# Reading the interface between an antibody Fv and LptE

Target, the LPS-assembly lipoprotein LptE from an Oceanospirillaceae bacterium: MRLNKLSTYMISMVLVLSLSACGYQLRGISQQANLPSAISVYADEPQLANAVVEALSKAQVKVTLAKQVVNMSEDIAQIADVRFIDTQAKATELLYDSNGEPILWRYSINTTMLLGNSDDTKAYNLQEYTQVELSTDTSSGSANDLIISTSWENLYTAIGKRALSILGRQP

Starting antibody Fv: VH: EVQLVESGGGLVQPGRSLKLSCLASGSDFSKYNMKWIRQAPGKGLEWVASIHTIPNVKYYADTVKGRFTISRDNARNTLYLQMTSLRSEDTALYYCAAERKYDFFLGIGFWGPGTVVTVSS VL: EIVLTQSPTTMAASPGEKVTLNCLASSSVYFMTWYQQKSGASPKLWIYGTDDLASGVPNRFSGSGSGTSYSLAISSMEAEDVATYYCLHNNYFKSITFGAGTKLELK

The predicted pose of the binder on its target:
Amino acid sequence: MRLNKLSTYMISMVLVLSLSACGYQLRGISQQANLPSAISVYADEPQLANAVVEALSKAQVKVTLAKQVVNMSEDIAQIADVRFIDTQAKATELLYDSNGEPILWRYSINTTMLLGNSDDTKAYNLQEYTQVELSTDTSSGSANDLIISTSWENLYTAIGKRALSILGRQP
Amino acid sequence: EVQLVESGGGLVQPGRSLKLSCLASGSDFSKYNMKWIRQAPGKGLEWVASIHTIPNVKYYADTVKGRFTISRDNARNTLYLQMTSLRSEDTALYYCAAERKYDFFLGIGFWGPGTVVTVSS
Amino acid sequence: EIVLTQSPTTMAASPGEKVTLNCLASSSVYFMTWYQQKSGASPKLWIYGTDDLASGVPNRFSGSGSGTSYSLAISSMEAEDVATYYCLHNNYFKSITFGAGTKLELK
Repeated sequence: MRLNKLSTYMISMVLVLSLSACGYQLRGISQQANLPSAISVYADEPQLANAVVEALSKAQVKVTLAKQVVNMSEDIAQIADVRFIDTQAKATELLYDSNGEPILWRYSINTTMLLGNSDDTKAYNLQEYTQVELSTDTSSGSANDLIISTSWENLYTAIGKRALSILGRQP
Repeated sequence: EVQLVESGGGLVQPGRSLKLSCLASGSDFSKYNMKWIRQAPGKGLEWVASIHTIPNVKYYADTVKGRFTISRDNARNTLYLQMTSLRSEDTALYYCAAERKYDFFLGIGFWGPGTVVTVSS
Repeated sequence: EIVLTQSPTTMAASPGEKVTLNCLASSSVYFMTWYQQKSGASPKLWIYGTDDLASGVPNRFSGSGSGTSYSLAISSMEAEDVATYYCLHNNYFKSITFGAGTKLELK
């Protein structure tokens, strides 16, 4: 096919636009396409379990919650596909008012995410944190309670989304 | 095994305040998510409030939000419920209840005997 | 918010009879918890994680279900099983919901 210069530019422009659209769509789809249809989950903290299950359920993954294994002998074969251990939620005082009352906090969650069975376990350290400003005014107690609860909920949601992203990138 | 004993119930007039306490013993109180659950005479169980081991995380039922405050003092192994603007529909037996932080499948496994709150003119 | 509907409200059963108590959730939940409360006593954890018996619960009790529909069953009714049974859904970030209870009586 022989194209003049104008026809060549038009074909090149269409090809470039097509590649850009396909590339964007394919990257989004590939992150979601690696998720299993069903998975078992163990977490050592109920708020973390709920956040991970919520993230997986929104991504159309059937979730089974595994119970804590108490017997060490024959239960190894029933280890959950994904396990979260050593989960810690910490609140650290960063700044104080003139009366010595804390007004700025760092809230952090740390957990270890384990994938696979006992022969080939992959470990991922997950951390989320935020700074939370609270009023020391005595009339602001209910408002502070809502900020605190919402801040922790957002951190657990972020951990759940990070866990989902890690699971979606597995071969 | 944690053991729970509530106190501070009594007869109060509508609009008044009352503070309930729950003393925990026999186990490390700081490892338990704590709850207040009430039961009106002849009625079912109703969740009132929760306070978690996650620092300062609290939740309230819509029926008590803004009037009740849950708090805990881990050094004294004590859970509190500060009740204000009390109404006749707050009349109930108030239970202190606990669930272990790490065994969430077990749910609320430990209950106190309850303390009676009566709100009447 | 999730509403738990227990049925029947009241049930009577003869000794040895099979009993089934139902709990219907307004939307899907991951597991169900059951409590037994005898007259004048605090509630006791009875079944957790849908189908696991709490410590000291007789093997004649069982739990089952998934999604929105859950059941507590007694394979053979005994006099000591007279109680009110509550189902519960625990959302650790939001709220706790109890069913209204099923009162089980001896016929």

The site on LptE spans a helix carrying Pro46 and Gln47, a second helix carrying Trp152 and Glu153, strand residues Leu65 and Ala89, and loop residues Asp44 and Lys67. Antibody residues are marked VH or VL and numbered sequentially along each chain; unmarked residues belong to LptE.

All structures and binding effects here are computed, not measured, and may be mistaken. Each mutant is built on and compared with the template, the best design so far, and its substitutions are kept only if it is predicted to do better.

## The VL loops and their VH neighbors

Problem: Rate arginine in place of VL Gly49, with tyrosine in place of VL Phe93, as positive, negative or null for predicted affinity.

Solution: Negative, most likely. In the template, VL Gly49 in CDR-L2 grazes Lys67, and VL Phe93 in CDR-L3 rests against Gln47, Glu153 and Tyr156. The mutant has no reliable pose. Arginine might repel Lys67, but either substitution could be responsible.

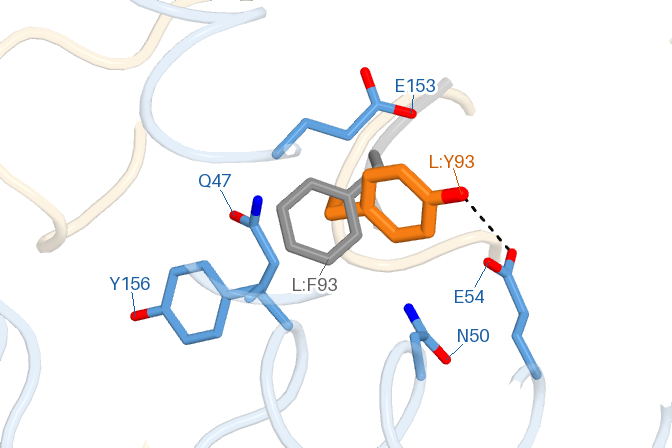
Tyrosine in place of VL Phe93 near Gln47, Glu153 and Tyr156, with the old side chain gray, the new one orange and target residues blue. Dashes in these pictures mark polar contacts in a single prediction; the text follows the consensus of the predictions, so the two can differ.

Problem: With tyrosine in place of VL Asp52 and isoleucine in place of VL Phe93, is the mutant predicted to outperform the template?

Solution: No, it underperforms badly, and its placement is uncertain. Tyrosine lacks the charge with which VL Asp52, in CDR-L2, forms a salt bridge to Lys67, while isoleucine removes the ring beside Gln47. Their effects cannot be separated.

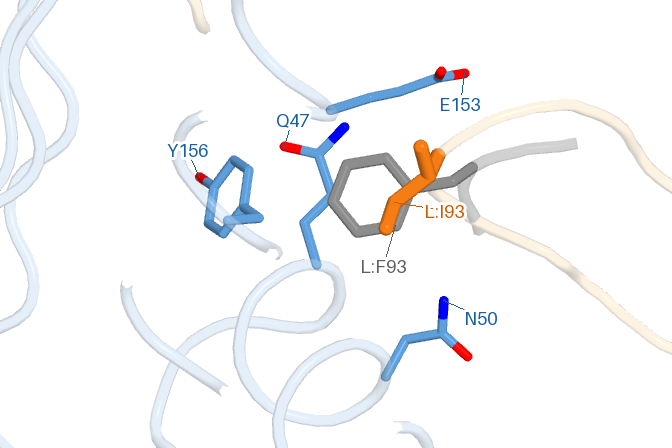
Isoleucine in place of VL Phe93, with Gln47, Glu153 and Tyr156.

Problem: Does leucine in place of VL Phe31 strengthen or weaken the modelled complex?

Solution: It does neither. This CDR-L1 phenylalanine has no consistent contact with LptE, and leucine only brushes Leu65, so little seems to be at stake.

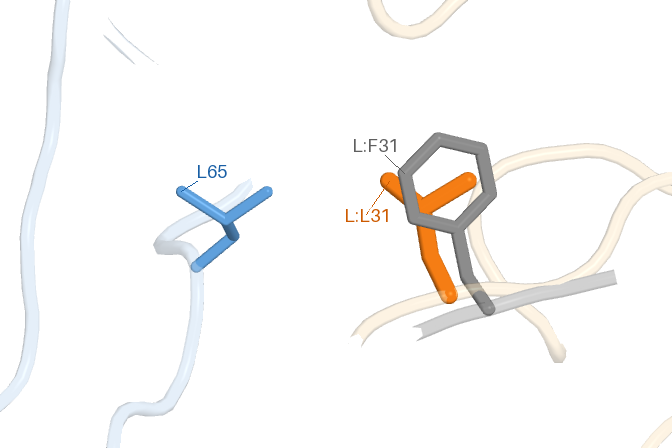
Leucine in place of VL Phe31, beside Leu65.

Problem: A quick check on valine in place of VH Asn33, with isoleucine in place of VL Asp51: predicted gain, loss or wash?

Solution: A large loss, with no dependable pose. VH Asn33 in CDR-H1 lightly touches Pro46 and Gln47, and VL Asp51 makes the other salt bridge to Lys67. Removing that charge is a plausible cause, though the valine may also contribute.

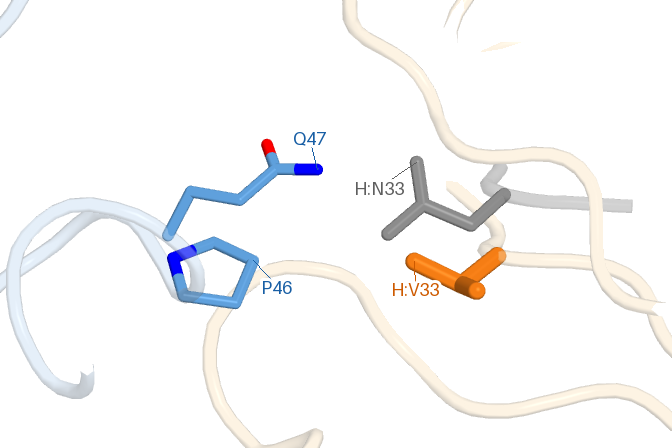
Valine in place of VH Asn33, near Pro46 and Gln47.

## Around Pro46 and the Trp152 helix

Problem: Is valine in place of VH Phe104 positive, negative or null for predicted affinity?

Solution: Null, most likely. Both side chains pack against Pro46 and Ala49 from CDR-H3, and VL Tyr30 picks up a hydrogen bond to Ser57. A smaller nonpolar group apparently covers this patch well enough.

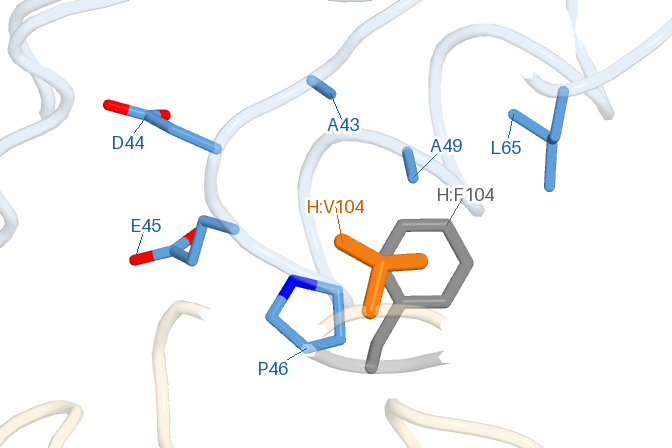
Valine in place of VH Phe104, with Pro46, Ala49 and neighboring residues.

Problem: Is the mutant with histidine in place of VL Tyr92 expected to bind better than the template?

Solution: No, they perform alike. Histidine keeps this CDR-L3 position against Pro46 and Gln47 and adds a backbone hydrogen bond to Gln47. Either ring seems to serve.

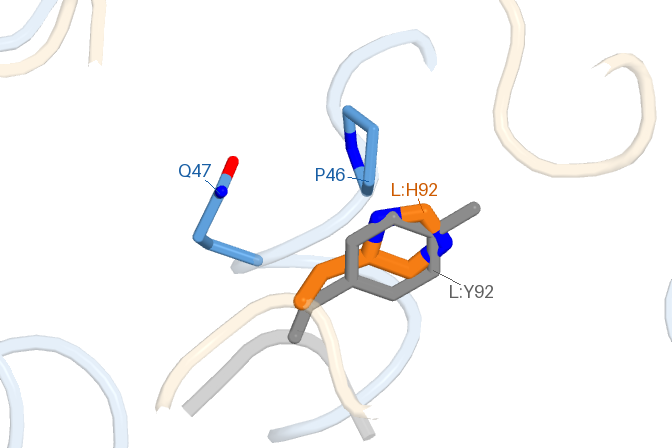
Histidine in place of VL Tyr92, beside Pro46 and Gln47.

Problem: Does threonine in place of VH Pro55, together with leucine in place of VL Phe31, strengthen or weaken the modelled complex?

Solution: The pair strengthens it, and this mutant becomes the template. In CDR-H2, threonine keeps proline's packing and backbone hydrogen bond with Trp152 but gives up Ala89 and Ala91. The pose shifts: VH His52 trades its hydrogen bond from Gln47 to Glu45, VH Asp103 bonds to Tyr42, and VH Ile54 leaves Gln47 and Trp152.

VL Leu31 makes no lasting contact and was neutral alone. That points to threonine, which may free the loop from proline's rigidity, although a joint effect remains possible.

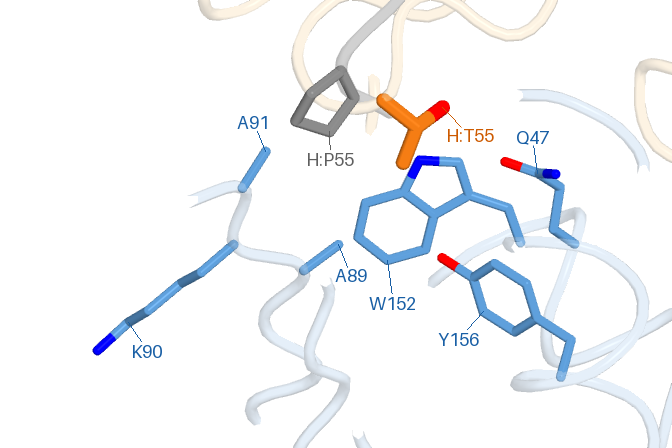
Threonine in place of VH Pro55, with Gln47, Ala89, Ala91 and Trp152.

## CDR-H3 and the surrounding loops

Problem: Valine in place of VH Leu106: predicted gain, loss or wash?

Solution: A wash. Neither residue keeps in touch with LptE, so shortening this CDR-H3 side chain probably leaves the interface undisturbed.

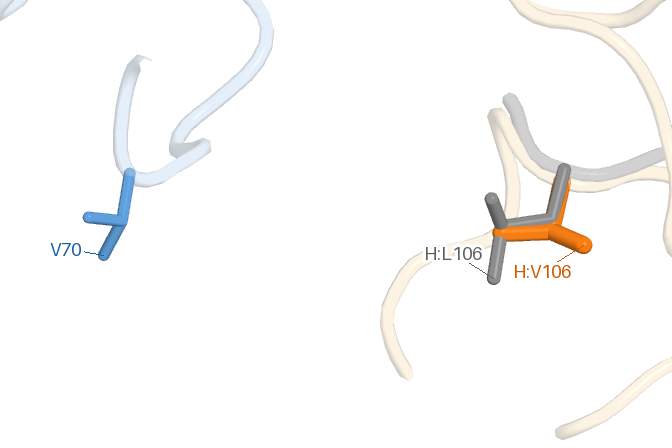
Valine in place of VH Leu106, with Val70.

Problem: Rate leucine in place of VH Tyr59, with tryptophan in place of VH Phe105, as positive, negative or null for predicted affinity.

Solution: Negative, most likely. Tryptophan lies against Lys67 and Gln68 as phenylalanine does, while leucine loses tyrosine's faint contact with Gln47. Elsewhere, VH His52 and VH Asp103 lose their hydrogen bonds to Glu45, Tyr42 and Asp44. That may outweigh new contacts by VL Tyr30 and VL Tyr92, but neither substitution can be singled out.

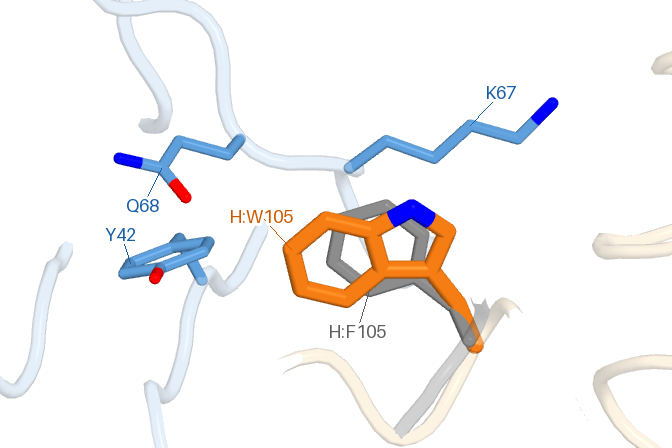
Tryptophan in place of VH Phe105, with Tyr42, Lys67 and Gln68.

Problem: With methionine in place of VL Phe93, is the mutant predicted to outperform the template?

Solution: Yes, it outperforms, and it becomes the template. In the shifted pose, both residues lean on Pro46. The differences lie nearby: VH His52 and VH Tyr59 gain hydrogen bonds to Gln47, and VL Lys94 gains one to Asn50. Flexible methionine may let these neighbors settle more closely.

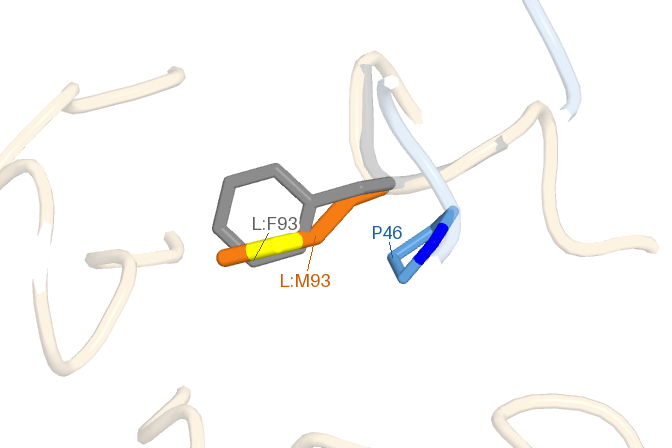
Methionine in place of VL Phe93, beside Pro46.

## The stretch from Tyr42 to Gln47

Problem: Does arginine in place of VH His52 strengthen or weaken the modelled complex?

Solution: It weakens it. From CDR-H2, histidine hydrogen-bonds to Glu45 and Gln47 and packs against Gln47. Arginine keeps the Gln47 contacts and forms a salt bridge with Glu45. However, VH Ile54 leaves Ala89, and the new bonds from VH Tyr59 and VL Lys94 disappear. The long side chain may gain its charge pair at its neighbors' expense.

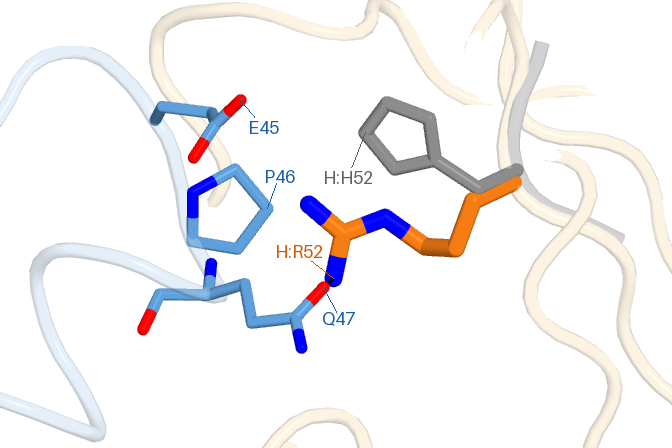
Arginine in place of VH His52, with Glu45, Pro46 and Gln47.

Problem: A quick check on asparagine in place of VH Asp103: predicted gain, loss or wash?

Solution: A wash. The similarly shaped amide preserves both the hydrogen bond to Tyr42 and the backbone pairing with Asp44. The negative charge appears dispensable at this CDR-H3 position.

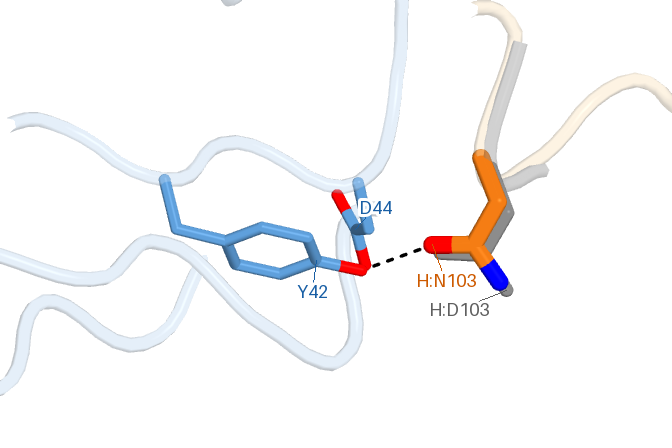
Asparagine in place of VH Asp103, with Tyr42 and Asp44.

Problem: Is phenylalanine in place of VH His52 positive, negative or null for predicted affinity?

Solution: Positive, most likely, and the substitution joins the template. Phenylalanine gives up histidine's hydrogen bonds but covers Pro46 as well as Gln47. VH Thr55 now bonds to Gln47, VH Tyr59 switches from Gln47 to Glu153, and VH Asp103 releases Tyr42 and Asp44. Aromatic rings often pack well on proline, which may be worth more here than the lost polar contacts.

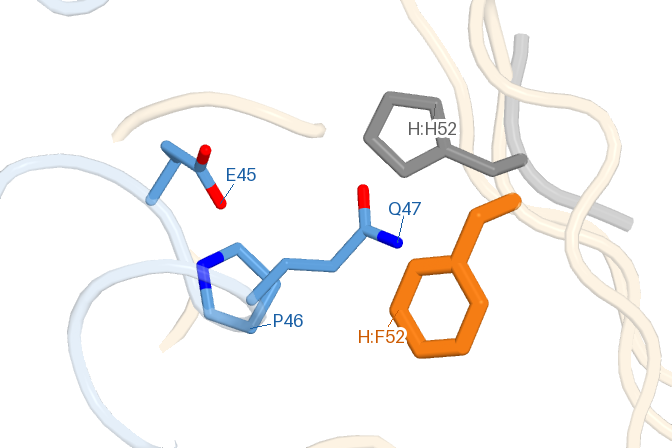
Phenylalanine in place of VH His52, with Glu45, Pro46 and Gln47.

## Between Gln47, Trp152 and Leu65

Problem: Is the mutant with glycine in place of VH Thr55 expected to bind better than the template?

Solution: No, it underperforms by a wide margin. Threonine hydrogen-bonds to Gln47 and holds Trp152 through packing and a backbone hydrogen bond. Glycine merely skims Ile148 and Trp152. Without a side chain, the link between the two helices is lost, and the loop may become too loose.

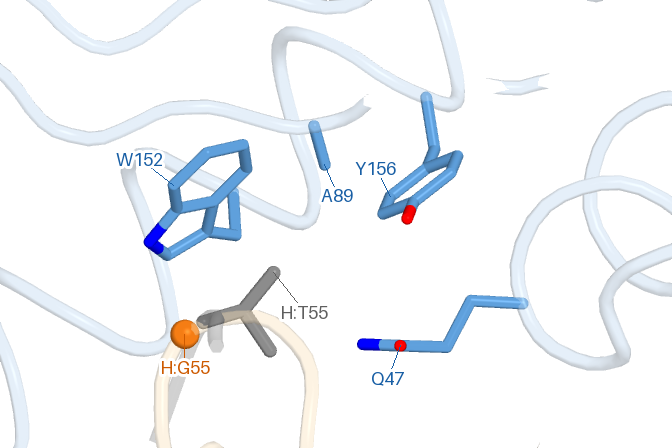
Glycine in place of VH Thr55, with Gln47, Ala89, Trp152 and Tyr156.

Problem: Does phenylalanine in place of VL Tyr92 strengthen or weaken the modelled complex?

Solution: It does neither. Tyrosine now sits against Asn50 and Leu65, and phenylalanine keeps both while also reaching Pro46 and Ala49. The hydroxyl seems unnecessary, and the wider contact brings no evident benefit.

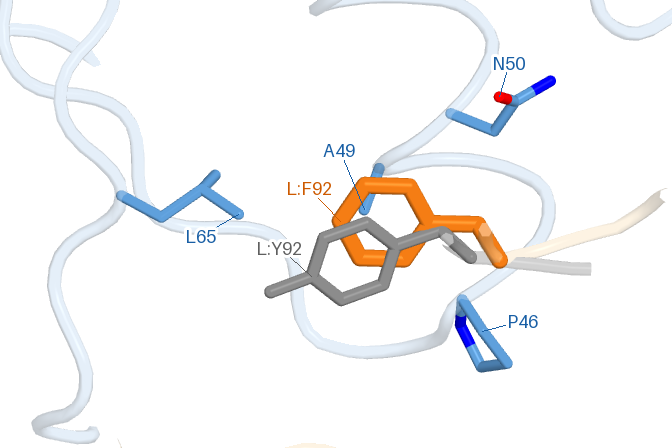
Phenylalanine in place of VL Tyr92, with Pro46, Ala49, Asn50 and Leu65.

Problem: Serine in place of VH Phe52, with glutamine in place of VH Phe104: predicted gain, loss or wash?

Solution: A large loss. Serine abandons Pro46 and Gln47. Glutamine gives up phenylalanine's packing on Asp44, Glu45, Pro46 and Ala49 and only grazes Gln68. VH Thr55 also loses its bond to Gln47. Stripping both rings from around Pro46 is the likely cause, though their shares are unknown.

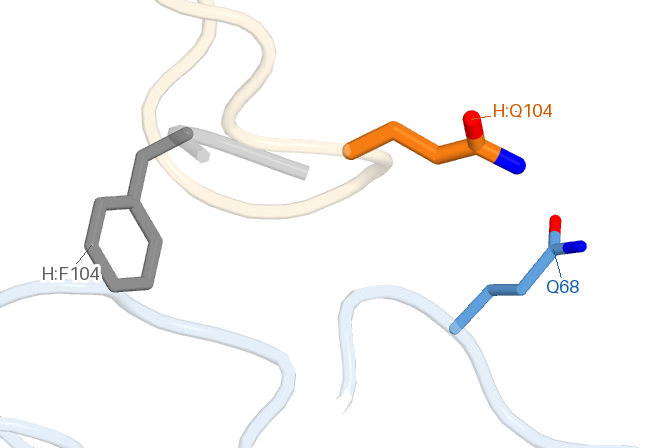
Glutamine in place of VH Phe104 near Gln68, with the old binder laid onto the new pose.

Problem: Rate asparagine in place of VH Phe52 as positive, negative or null for predicted affinity.

Solution: Strongly negative, most likely. Asparagine loses Pro46 and scarcely reaches Gln47, while VH Thr55 and VH Tyr59 lose their bonds to Gln47 and Glu153. VH Asp103 regains Tyr42 and Asp44 without rescuing the mutant. This single substitution suggests that the ring both packs and helps position CDR-H2.

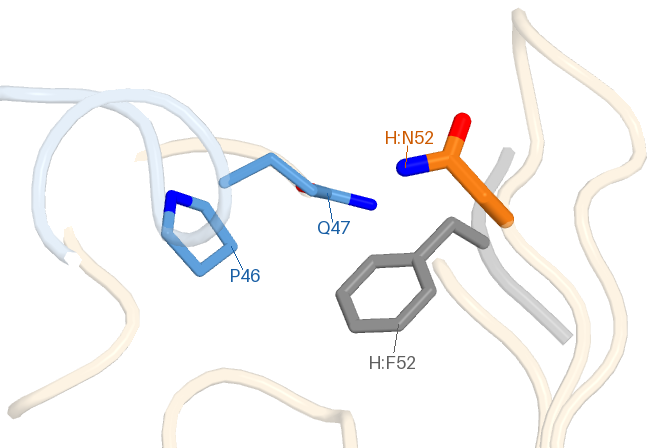
Asparagine in place of VH Phe52, with Pro46 and Gln47.

## The complex as a whole

The best design carries VH Phe52, VH Thr55, VL Leu31 and VL Met93. It is predicted to bind far better than the starting Fv, with a confidently modelled interface.

Its sequence: VH: EVQLVESGGGLVQPGRSLKLSCLASGSDFSKYNMKWIRQAPGKGLEWVASIFTITNVKYYADTVKGRFTISRDNARNTLYLQMTSLRSEDTALYYCAAERKYDFFLGIGFWGPGTVVTVSS VL: EIVLTQSPTTMAASPGEKVTLNCLASSSVYLMTWYQQKSGASPKLWIYGTDDLASGVPNRFSGSGSGTSYSLAISSMEAEDVATYYCLHNNYMKSITFGAGTKLELK

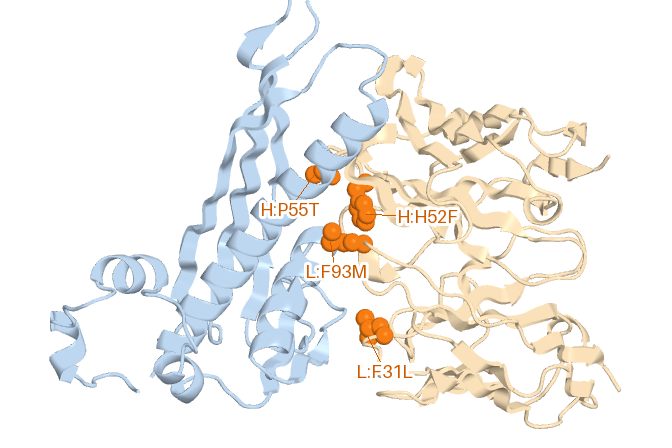
The whole final complex, with LptE pale blue, the Fv pale orange and side chains that differ from the start as orange spheres.

## What LptE wants from a binder

The predictions most clearly favor two CDR-H2 residues: a nonpolar aromatic ring at VH 52 over Pro46 and Gln47, and threonine at VH 55 linking Gln47 to Trp152. At VL 93 they prefer methionine to phenylalanine, perhaps indirectly. Nonpolar packing at VH 104 and a ring at VL 92 suit the surface from Pro46 toward Leu65, with some freedom of choice.

The models also support keeping VL Asp51 and VL Asp52 against Lys67, and VH Tyr59 against Glu153, although each was replaced only alongside another substitution. The final salt bridge from VH Lys58 to Asp145 is untested.

The predictions disfavor arginine or small polar residues at VH 52, glycine at VH 55, and removing both rings at VH 52 and VH 104. An added salt bridge or hydrogen bond is not enough for a predicted gain, so judge each substitution by what it does to its neighbors too.